A tyrosine stands out from a helix of the target, flanked by glutamates and within reach of two loops of the starting nanobody. The target is an RNase H type-1 domain-containing protein from the Microgenomates group, and the site covers helices and neighboring strands. All structures and outcomes here are computed, and none has been tested by experiment.

Target: MPERGQVTTKPFTFRIHTDGGARGNPGPAAIGVIISGSGSQTNPGLQVRVRHSAFIGETTNNVAEYTAVREALYRFKEILSEKKLDPESVRVVFFLDSTLVVNQLNGTFKVKDPVLRELLFSIRTLEEGVGGISYTYVPRESNREADQLVNLALDKALYT

Starting nanobody: QVQLQESGGGLVQPGGSLRLSCIASGRTSDIYPMGWFRQVPGKERTFVSGIAWKLDSTYYVNSVKGRFTISRDRAKNTVYLQMNSLKPEDTAVYYCAAFVRLRVYSYWGQGTQVTVSS

Predicted structure:
């Protein structure tokens, strides 16, 4: 029997919503990140909910989208270390409201822009060691919280 | 206000080895990640290998996996690229790059030439 003498566990799954945007393209830009994770068989009581936003200076919408993913991966790996979770045992689903960026991150579309290629390098480096990562498109109305974080960061940077 | 200085390039025969070094100085507290790119004249710069500054994550493009090893010395703010089993197609200028967290721009060294030729 496959279960005799073995411990089976379900992977801990994180859901990450990201958004990045600029006012102007290029223009002042910001990112929004929401990281959620809740218990697995190994860690049934563990709860994670992180909201993060930041102004990132002047850039384009697509660069901001990639920057949001890079920051989310970095913060996610900090959470894994803080919670003593084995990255190989973890799955992550990213949700973005850009089909272009999703297809580029999944490797379906080639990335030619030099700045985006540099950001992709950073993302690939941060992806290493995680048990599974996927990037999924969602419509904008399903990404409202991340979008609101972007606008909050922009408003704070531009008007205070 | 990060400065990067590469060293360790040179001429080597196929199958040989080189060790590249990249020393980071200046405002280095927010660097993440660092790594190596290479460029052949007339072609775009391509990434080779990367390392997360505070994490134990490394990345290699498929063409160098098993031959190249990236590592760091935290005390010296230095990243190394050990290049073994070198091939003529590894001939390029190798650039060290550093990315600053929450910024879209990156810092680059001046490059070091690696030539693999018999």
């Amino acid at each position: 029997m496959p279960e005799r003498g073995q411990v089976t566990t379900k992977p801990f799954t994180f859901r990450i919503h990201t958004d990045g945007g600029a006012r102007g393209n290029p223009g002042p830009a910001a990112i929004g990140v929401i990281i959620s994770g809740s218990g697995s068989q190994t860690n049934p009581g563990l709860q994670v909910r992180v909201r993060h936003s930041a102004f990132i200076g002047e850039t384009t919408n697509n660069v901001a989208e990639y920057t949001a993913v890079r920051e989310a991966l970095y913060r996610f790996k900090e959470i894994l270390s803080e919670k003593k979770l084995d990255p190989e045992s973890v799955r992550v689903v990213f949700f973005l409201d850009s089909t272009l960026v999703v297809n580029q991150l999944n490797g379906t579309f080639k990335v030619k822009d030099p700045v985006l290629r540099e950001l992709l390098f950073s993302i690939r480096t941060l992806e290493e060691g995680v048990g599974g990562i996927s990037y999924t498109y969602v419509p904008r109305e399903s990404n409202r919280e991340a979008d609101q974080l972007v606008n909050l960061a922009l408003d704070k940077a531009l008007y205070t | 206000q990060v400065q990067l200085q590469e060293s360790g390039g040179g001429l080597v025969q196929p199958g040989g080895s080189l060790r590249l070094s990249c020393i980071a100085s200046g405002r280095t507290s927010d660097i993440y990640p660092m790594g190596w790119f290479r460029q052949v004249p007339g072609k775009e710069r391509t990434f080779v290998s990367g390392i997360a500054w505070k994490l134990d994550s490394t990345y290699y493009v498929n063409s160098v996996k098993g031959r190249f090893t990236i590592s760091r010395d935290r005390a010296k703010n230095t990243v190394y690229l050990q290049m073994n089993s070198l091939k003529p197609e590894d001939t390029a200028v190798y650039y060290c790059a550093a990315f600053v967290r929450l910024r879209v721009y990156s810092y680059w060294g001046q490059g070091t030439q690696v030539t693999v030729s018999s």

Residues are numbered sequentially along each chain, not by an antibody scheme. Each mutant is compared with its parent, the best design up to that point.

Y32W enlarges a residue in the nanobody's CDR1 that rests against that tyrosine, Y74, and the target's L126. The mutant comes out behind in the prediction. Tryptophan touches the same two residues, so its extra bulk apparently buys nothing.

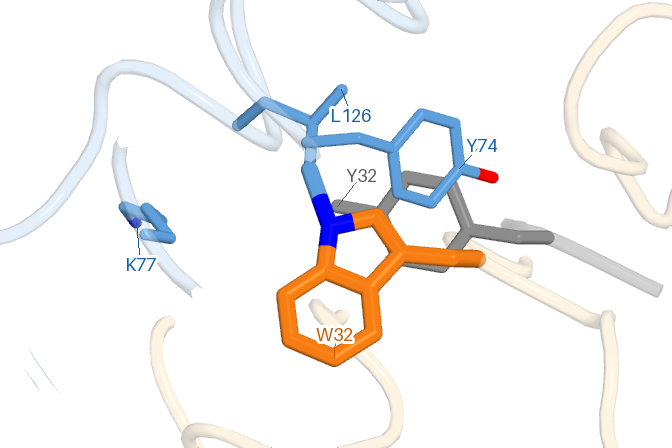
Y32W beside target Y74, K77 and L126, with the old side chain gray, the new one orange and target residues blue. Each close-up shows one of several predicted models, with close polar atoms joined by dashes; the discussion ignores those that don't recur across predictions.

S57Y replaces a CDR2 serine that hydrogen-bonds to the target's K77. Predicted affinity decreases sharply. The ring lies against K77 and P87, but the hydrogen bond is gone and the nanobody's Y59 loses touch with target E128. A small polar group probably fits this spot better.

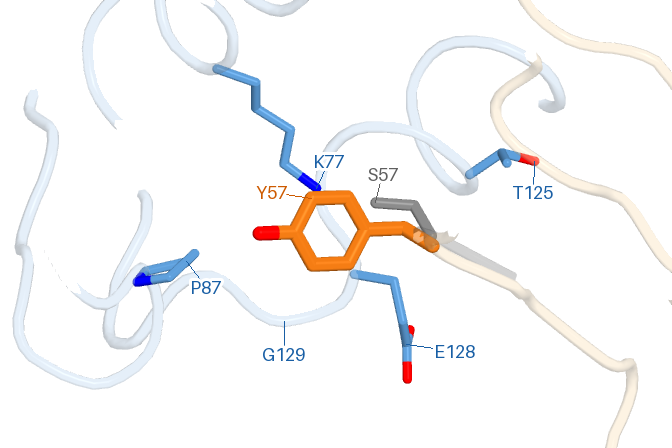
S57Y with target K77, P87, T125, E128 and G129.

Y32R and Y59W come together, altering the CDR1 contact with target Y74 and L126 and a CDR2 contact with target R124, T125 and E128. The calculation strongly disfavors the pair. It finds no reliable binding pose, and the blame cannot be assigned to either mutation alone.

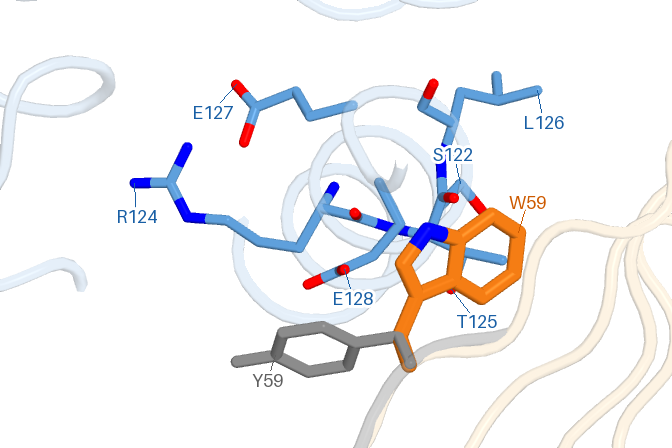
Y59W laid onto the parent's pose, with target S122 and R124 through E128.

G50M adds a side chain where CDR2 only grazes the target's F121 and T125. This is expected to hurt badly. The complex can no longer be modelled with confidence, perhaps because the glycine leaves room that the target helix needs.

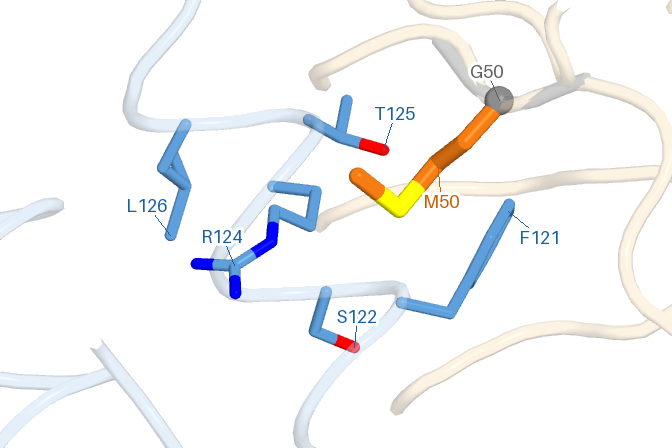
G50M laid onto the parent's pose, with target F121, S122, R124, T125 and L126.

L102K puts a charge on a CDR3 residue that nestles against the target's A54 and E71. The mutant falls far behind in the prediction, with no dependable pose. Although a glutamate is close, the cost of partly burying a lysine may outweigh any attraction.

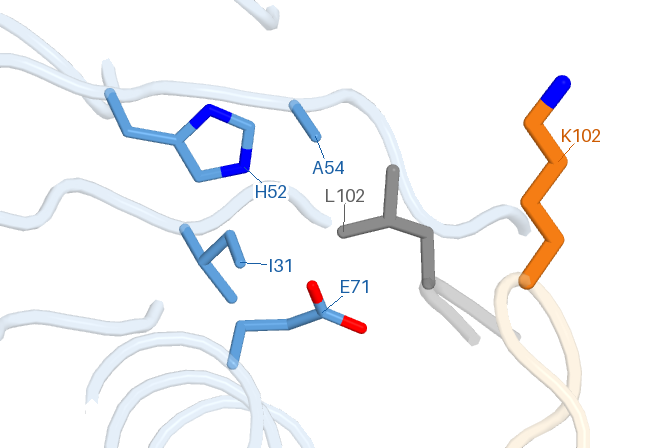
L102K with target I31, H52, A54 and E71.

V104M lengthens a CDR3 side chain seated on the target's I56, T59 and V63. It is predicted to impair binding. Methionine keeps the latter two but trades I56 for G57 and E58, suggesting that a compact, branched residue fills this patch better.

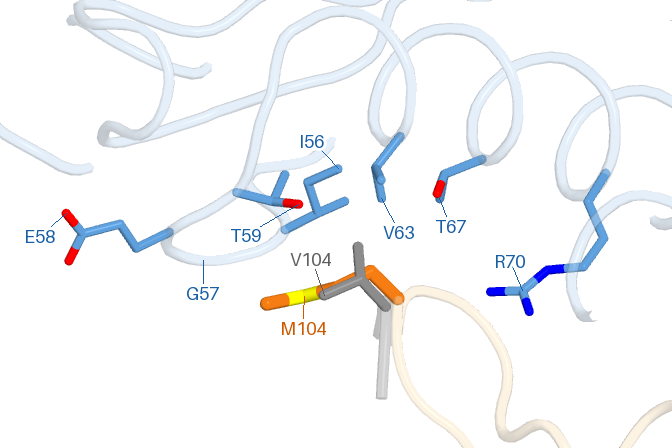
V104M with target I56 through T59, V63, T67 and R70.

L55F changes a CDR2 leucine that lies against the target's Y74 and K77. Predicted affinity increases, and this mutant becomes the parent. Phenylalanine keeps both contacts and adds E78 and L126, while the nanobody's K54 gains a salt bridge to E78. The broad ring probably covers more of the surface around Y74.

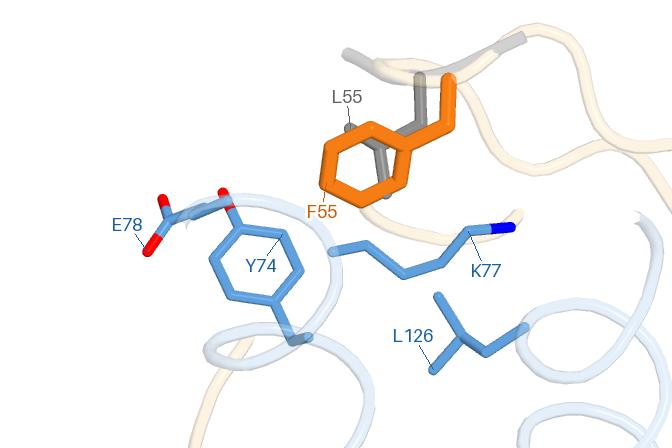
L55F with target Y74, K77, E78 and L126.

Y59Q removes the CDR2 ring that spans the target's R124, T125 and E128. The calculation disfavors it. Glutamine still touches R124 and E128 and hydrogen-bonds to the backbone of T125, but that bond seems a poor exchange for the tyrosine's flat packing surface.

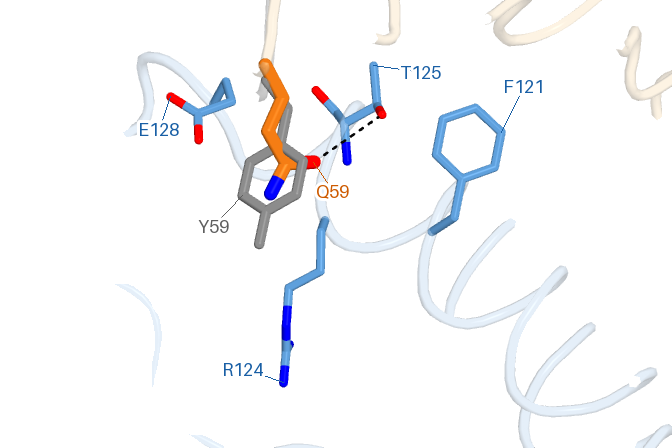
Y59Q with target F121, R124, T125 and E128.

Y32E makes the CDR1 neighbor of target Y74 and L126 acidic. The mutant comes out ahead in the prediction and is carried forward. Glutamate keeps both contacts. Elsewhere, the nanobody's S57 shifts a hydrogen bond from the backbone of target E128 to that of T125, and the backbone of its V100 bonds to target R70. Its R101 loses packing with target E71 and a salt bridge to E78. These mixed changes do not clearly explain the gain.

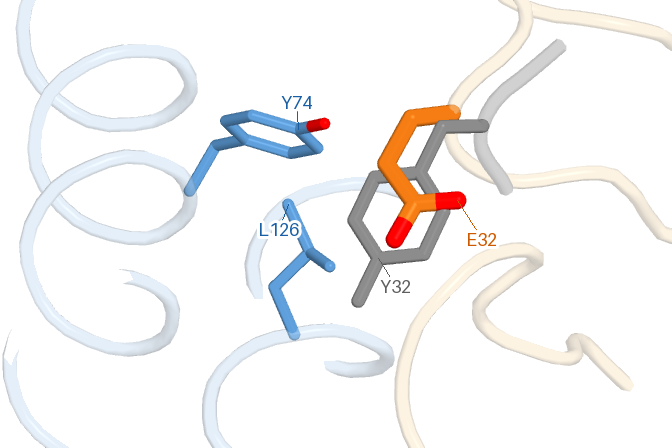
Y32E with target Y74 and L126.

P33T and T58S alter a CDR1 proline resting on the target's S122 and T125 and a CDR2 threonine that just brushes target E128. Together they are predicted to improve binding, and both are kept. T33 hydrogen-bonds to S122 and still touches T125, while S58 stays peripheral. The nanobody's E32 gains a salt bridge to target R70 and a hydrogen bond to S122, though its K54 leaves target Y74. The new polar network is a plausible cause, but neither mutation is tested alone.

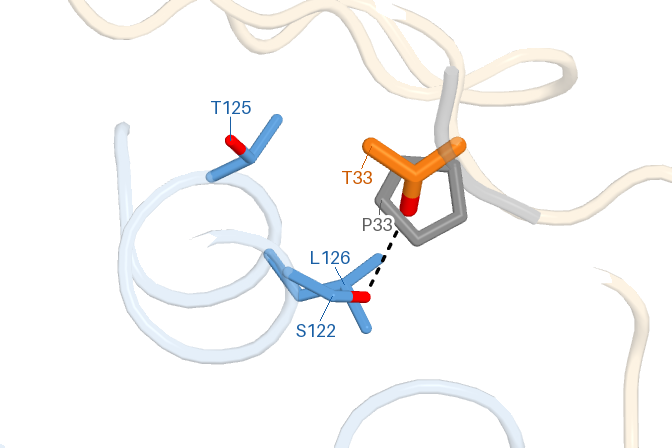
P33T with target S122, T125 and L126.

F55V shrinks the CDR2 residue covering the target's Y74, K77, E78 and L126. Predicted affinity drops. Valine reaches only K77 and E78, and the nanobody's E32 and Y105 lose contact with target L126 and V115, respectively. Reaching Y74 and L126 appears to take a larger side chain.

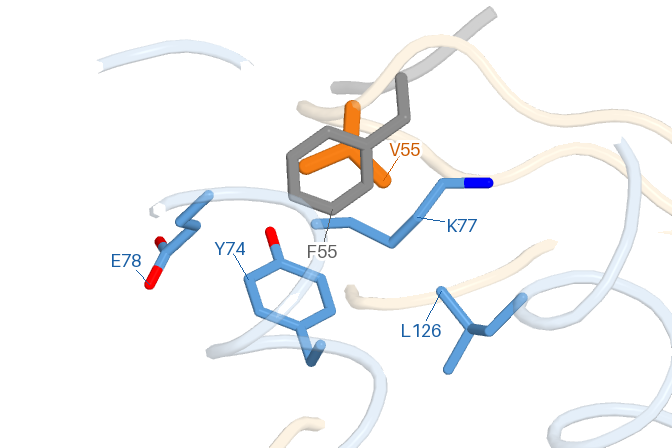
F55V with target Y74, K77, E78 and L126.

F99W enlarges a CDR3 ring that sits on the target's E118, F121 and S122. The prediction is essentially unchanged, so the parent stays. Tryptophan gives up F121, the nanobody's R101 gains packing with target E71, and its E32 comes near that same negative charge. Gains and losses may cancel.

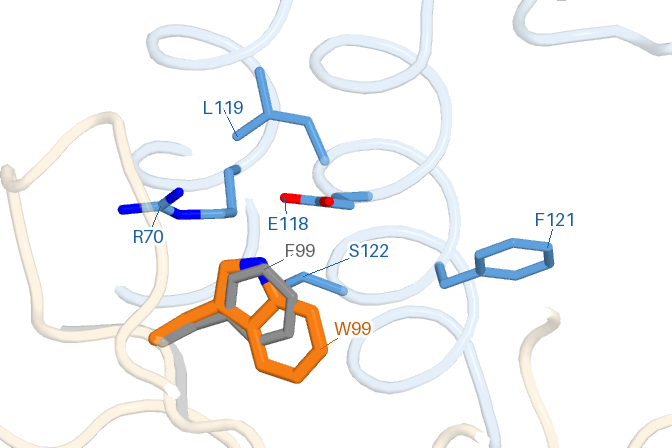
F99W with target R70, E118, L119, F121 and S122.

R101G and R103Q remove two CDR3 arginines. The first forms salt bridges with the target's E71 and E78 in this parent and leans on Y74, but lies near the positive R75; the second bonds to target R70 through its backbone. The calculation is indifferent, and the parent is retained. Both new residues make backbone hydrogen bonds to R70, while the nanobody's E32 loses several contacts and its T33 and F99 gain some. The salt bridges may be worth less than they look, perhaps because they are exposed to water or offset by R75.

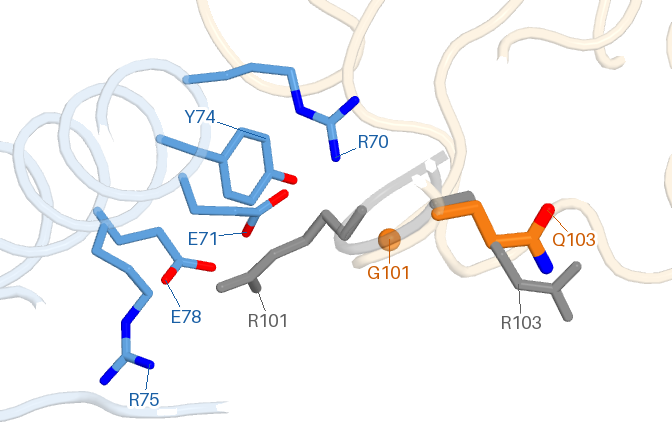
R101G and R103Q with target R70, E71, Y74, R75 and E78.

F55W places a larger ring on the CDR2 residue touching target Y74, K77, E78 and L126. The mutant comes out level in the prediction and is not adopted. Tryptophan retains all four contacts and adds a hydrogen bond to target S81, so phenylalanine seems already to cover the useful surface.

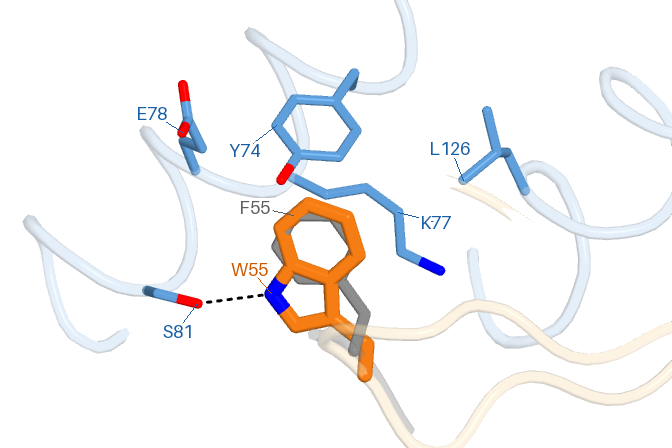
F55W with target Y74, K77, E78, S81 and L126.

F55E and V104I change that same CDR2 residue and the CDR3 valine on target I56, T59 and V63. The pair is expected to hurt. E55 forms a salt bridge with target K77 but abandons Y74, E78 and L126, whereas I104 keeps the valine's partners. Loss of the ring is the likelier cause, though the two effects are not separated.

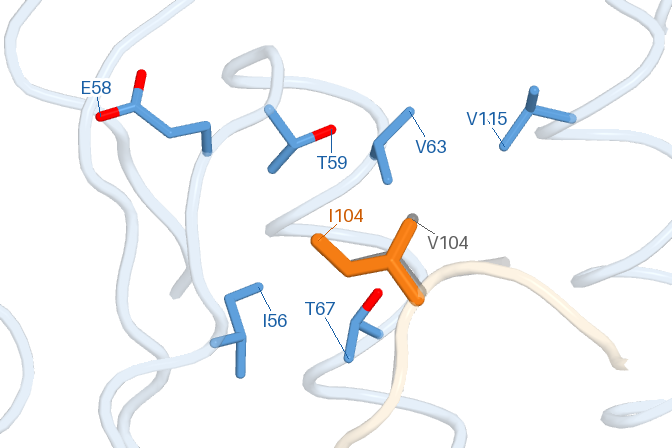
V104I with target I56, E58, T59, V63, T67 and V115.

The best design overall carries Y32E, P33T, L55F and T58S. It comes out far ahead of the starting nanobody in the prediction, with a confidently modelled interface.

Final nanobody: QVQLQESGGGLVQPGGSLRLSCIASGRTSDIETMGWFRQVPGKERTFVSGIAWKFDSSYYVNSVKGRFTISRDRAKNTVYLQMNSLKPEDTAVYYCAAFVRLRVYSYWGQGTQVTVSS

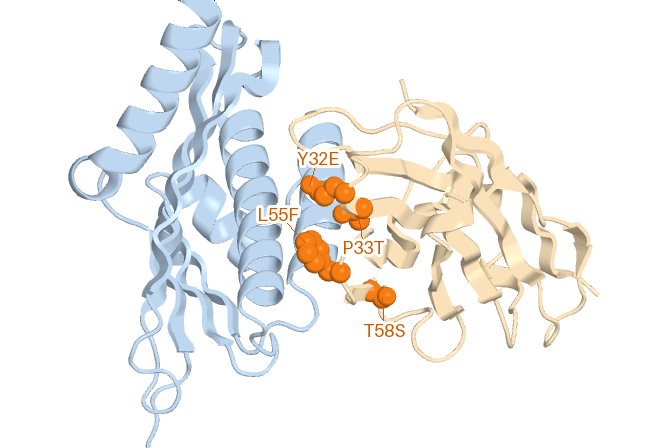
The final complex, with the target pale blue, the nanobody pale orange and the mutated side chains as orange spheres.

For this target, the predictions favor an aromatic ring at nanobody position 55, covering target Y74 and L126, and tyrosine at 59, lying across target R124 and T125. In CDR1 they favor glutamate at 32, which pairs with target R70 in the final model, alongside threonine at 33, which bonds to target S122 but is tested only with T58S. CDR3 does well with leucine at 102, compact valine at 104 and either ring tried at 99, while its two arginines can be replaced together at no evident predicted cost. The framework's F37 and F47 rest on target F121, although neither is varied. The calculation argues against bulk at nanobody positions 32, 50 and 57, a long side chain at 104, lysine at 102, and giving up the rings at 55 or 59, even in return for a new polar bond.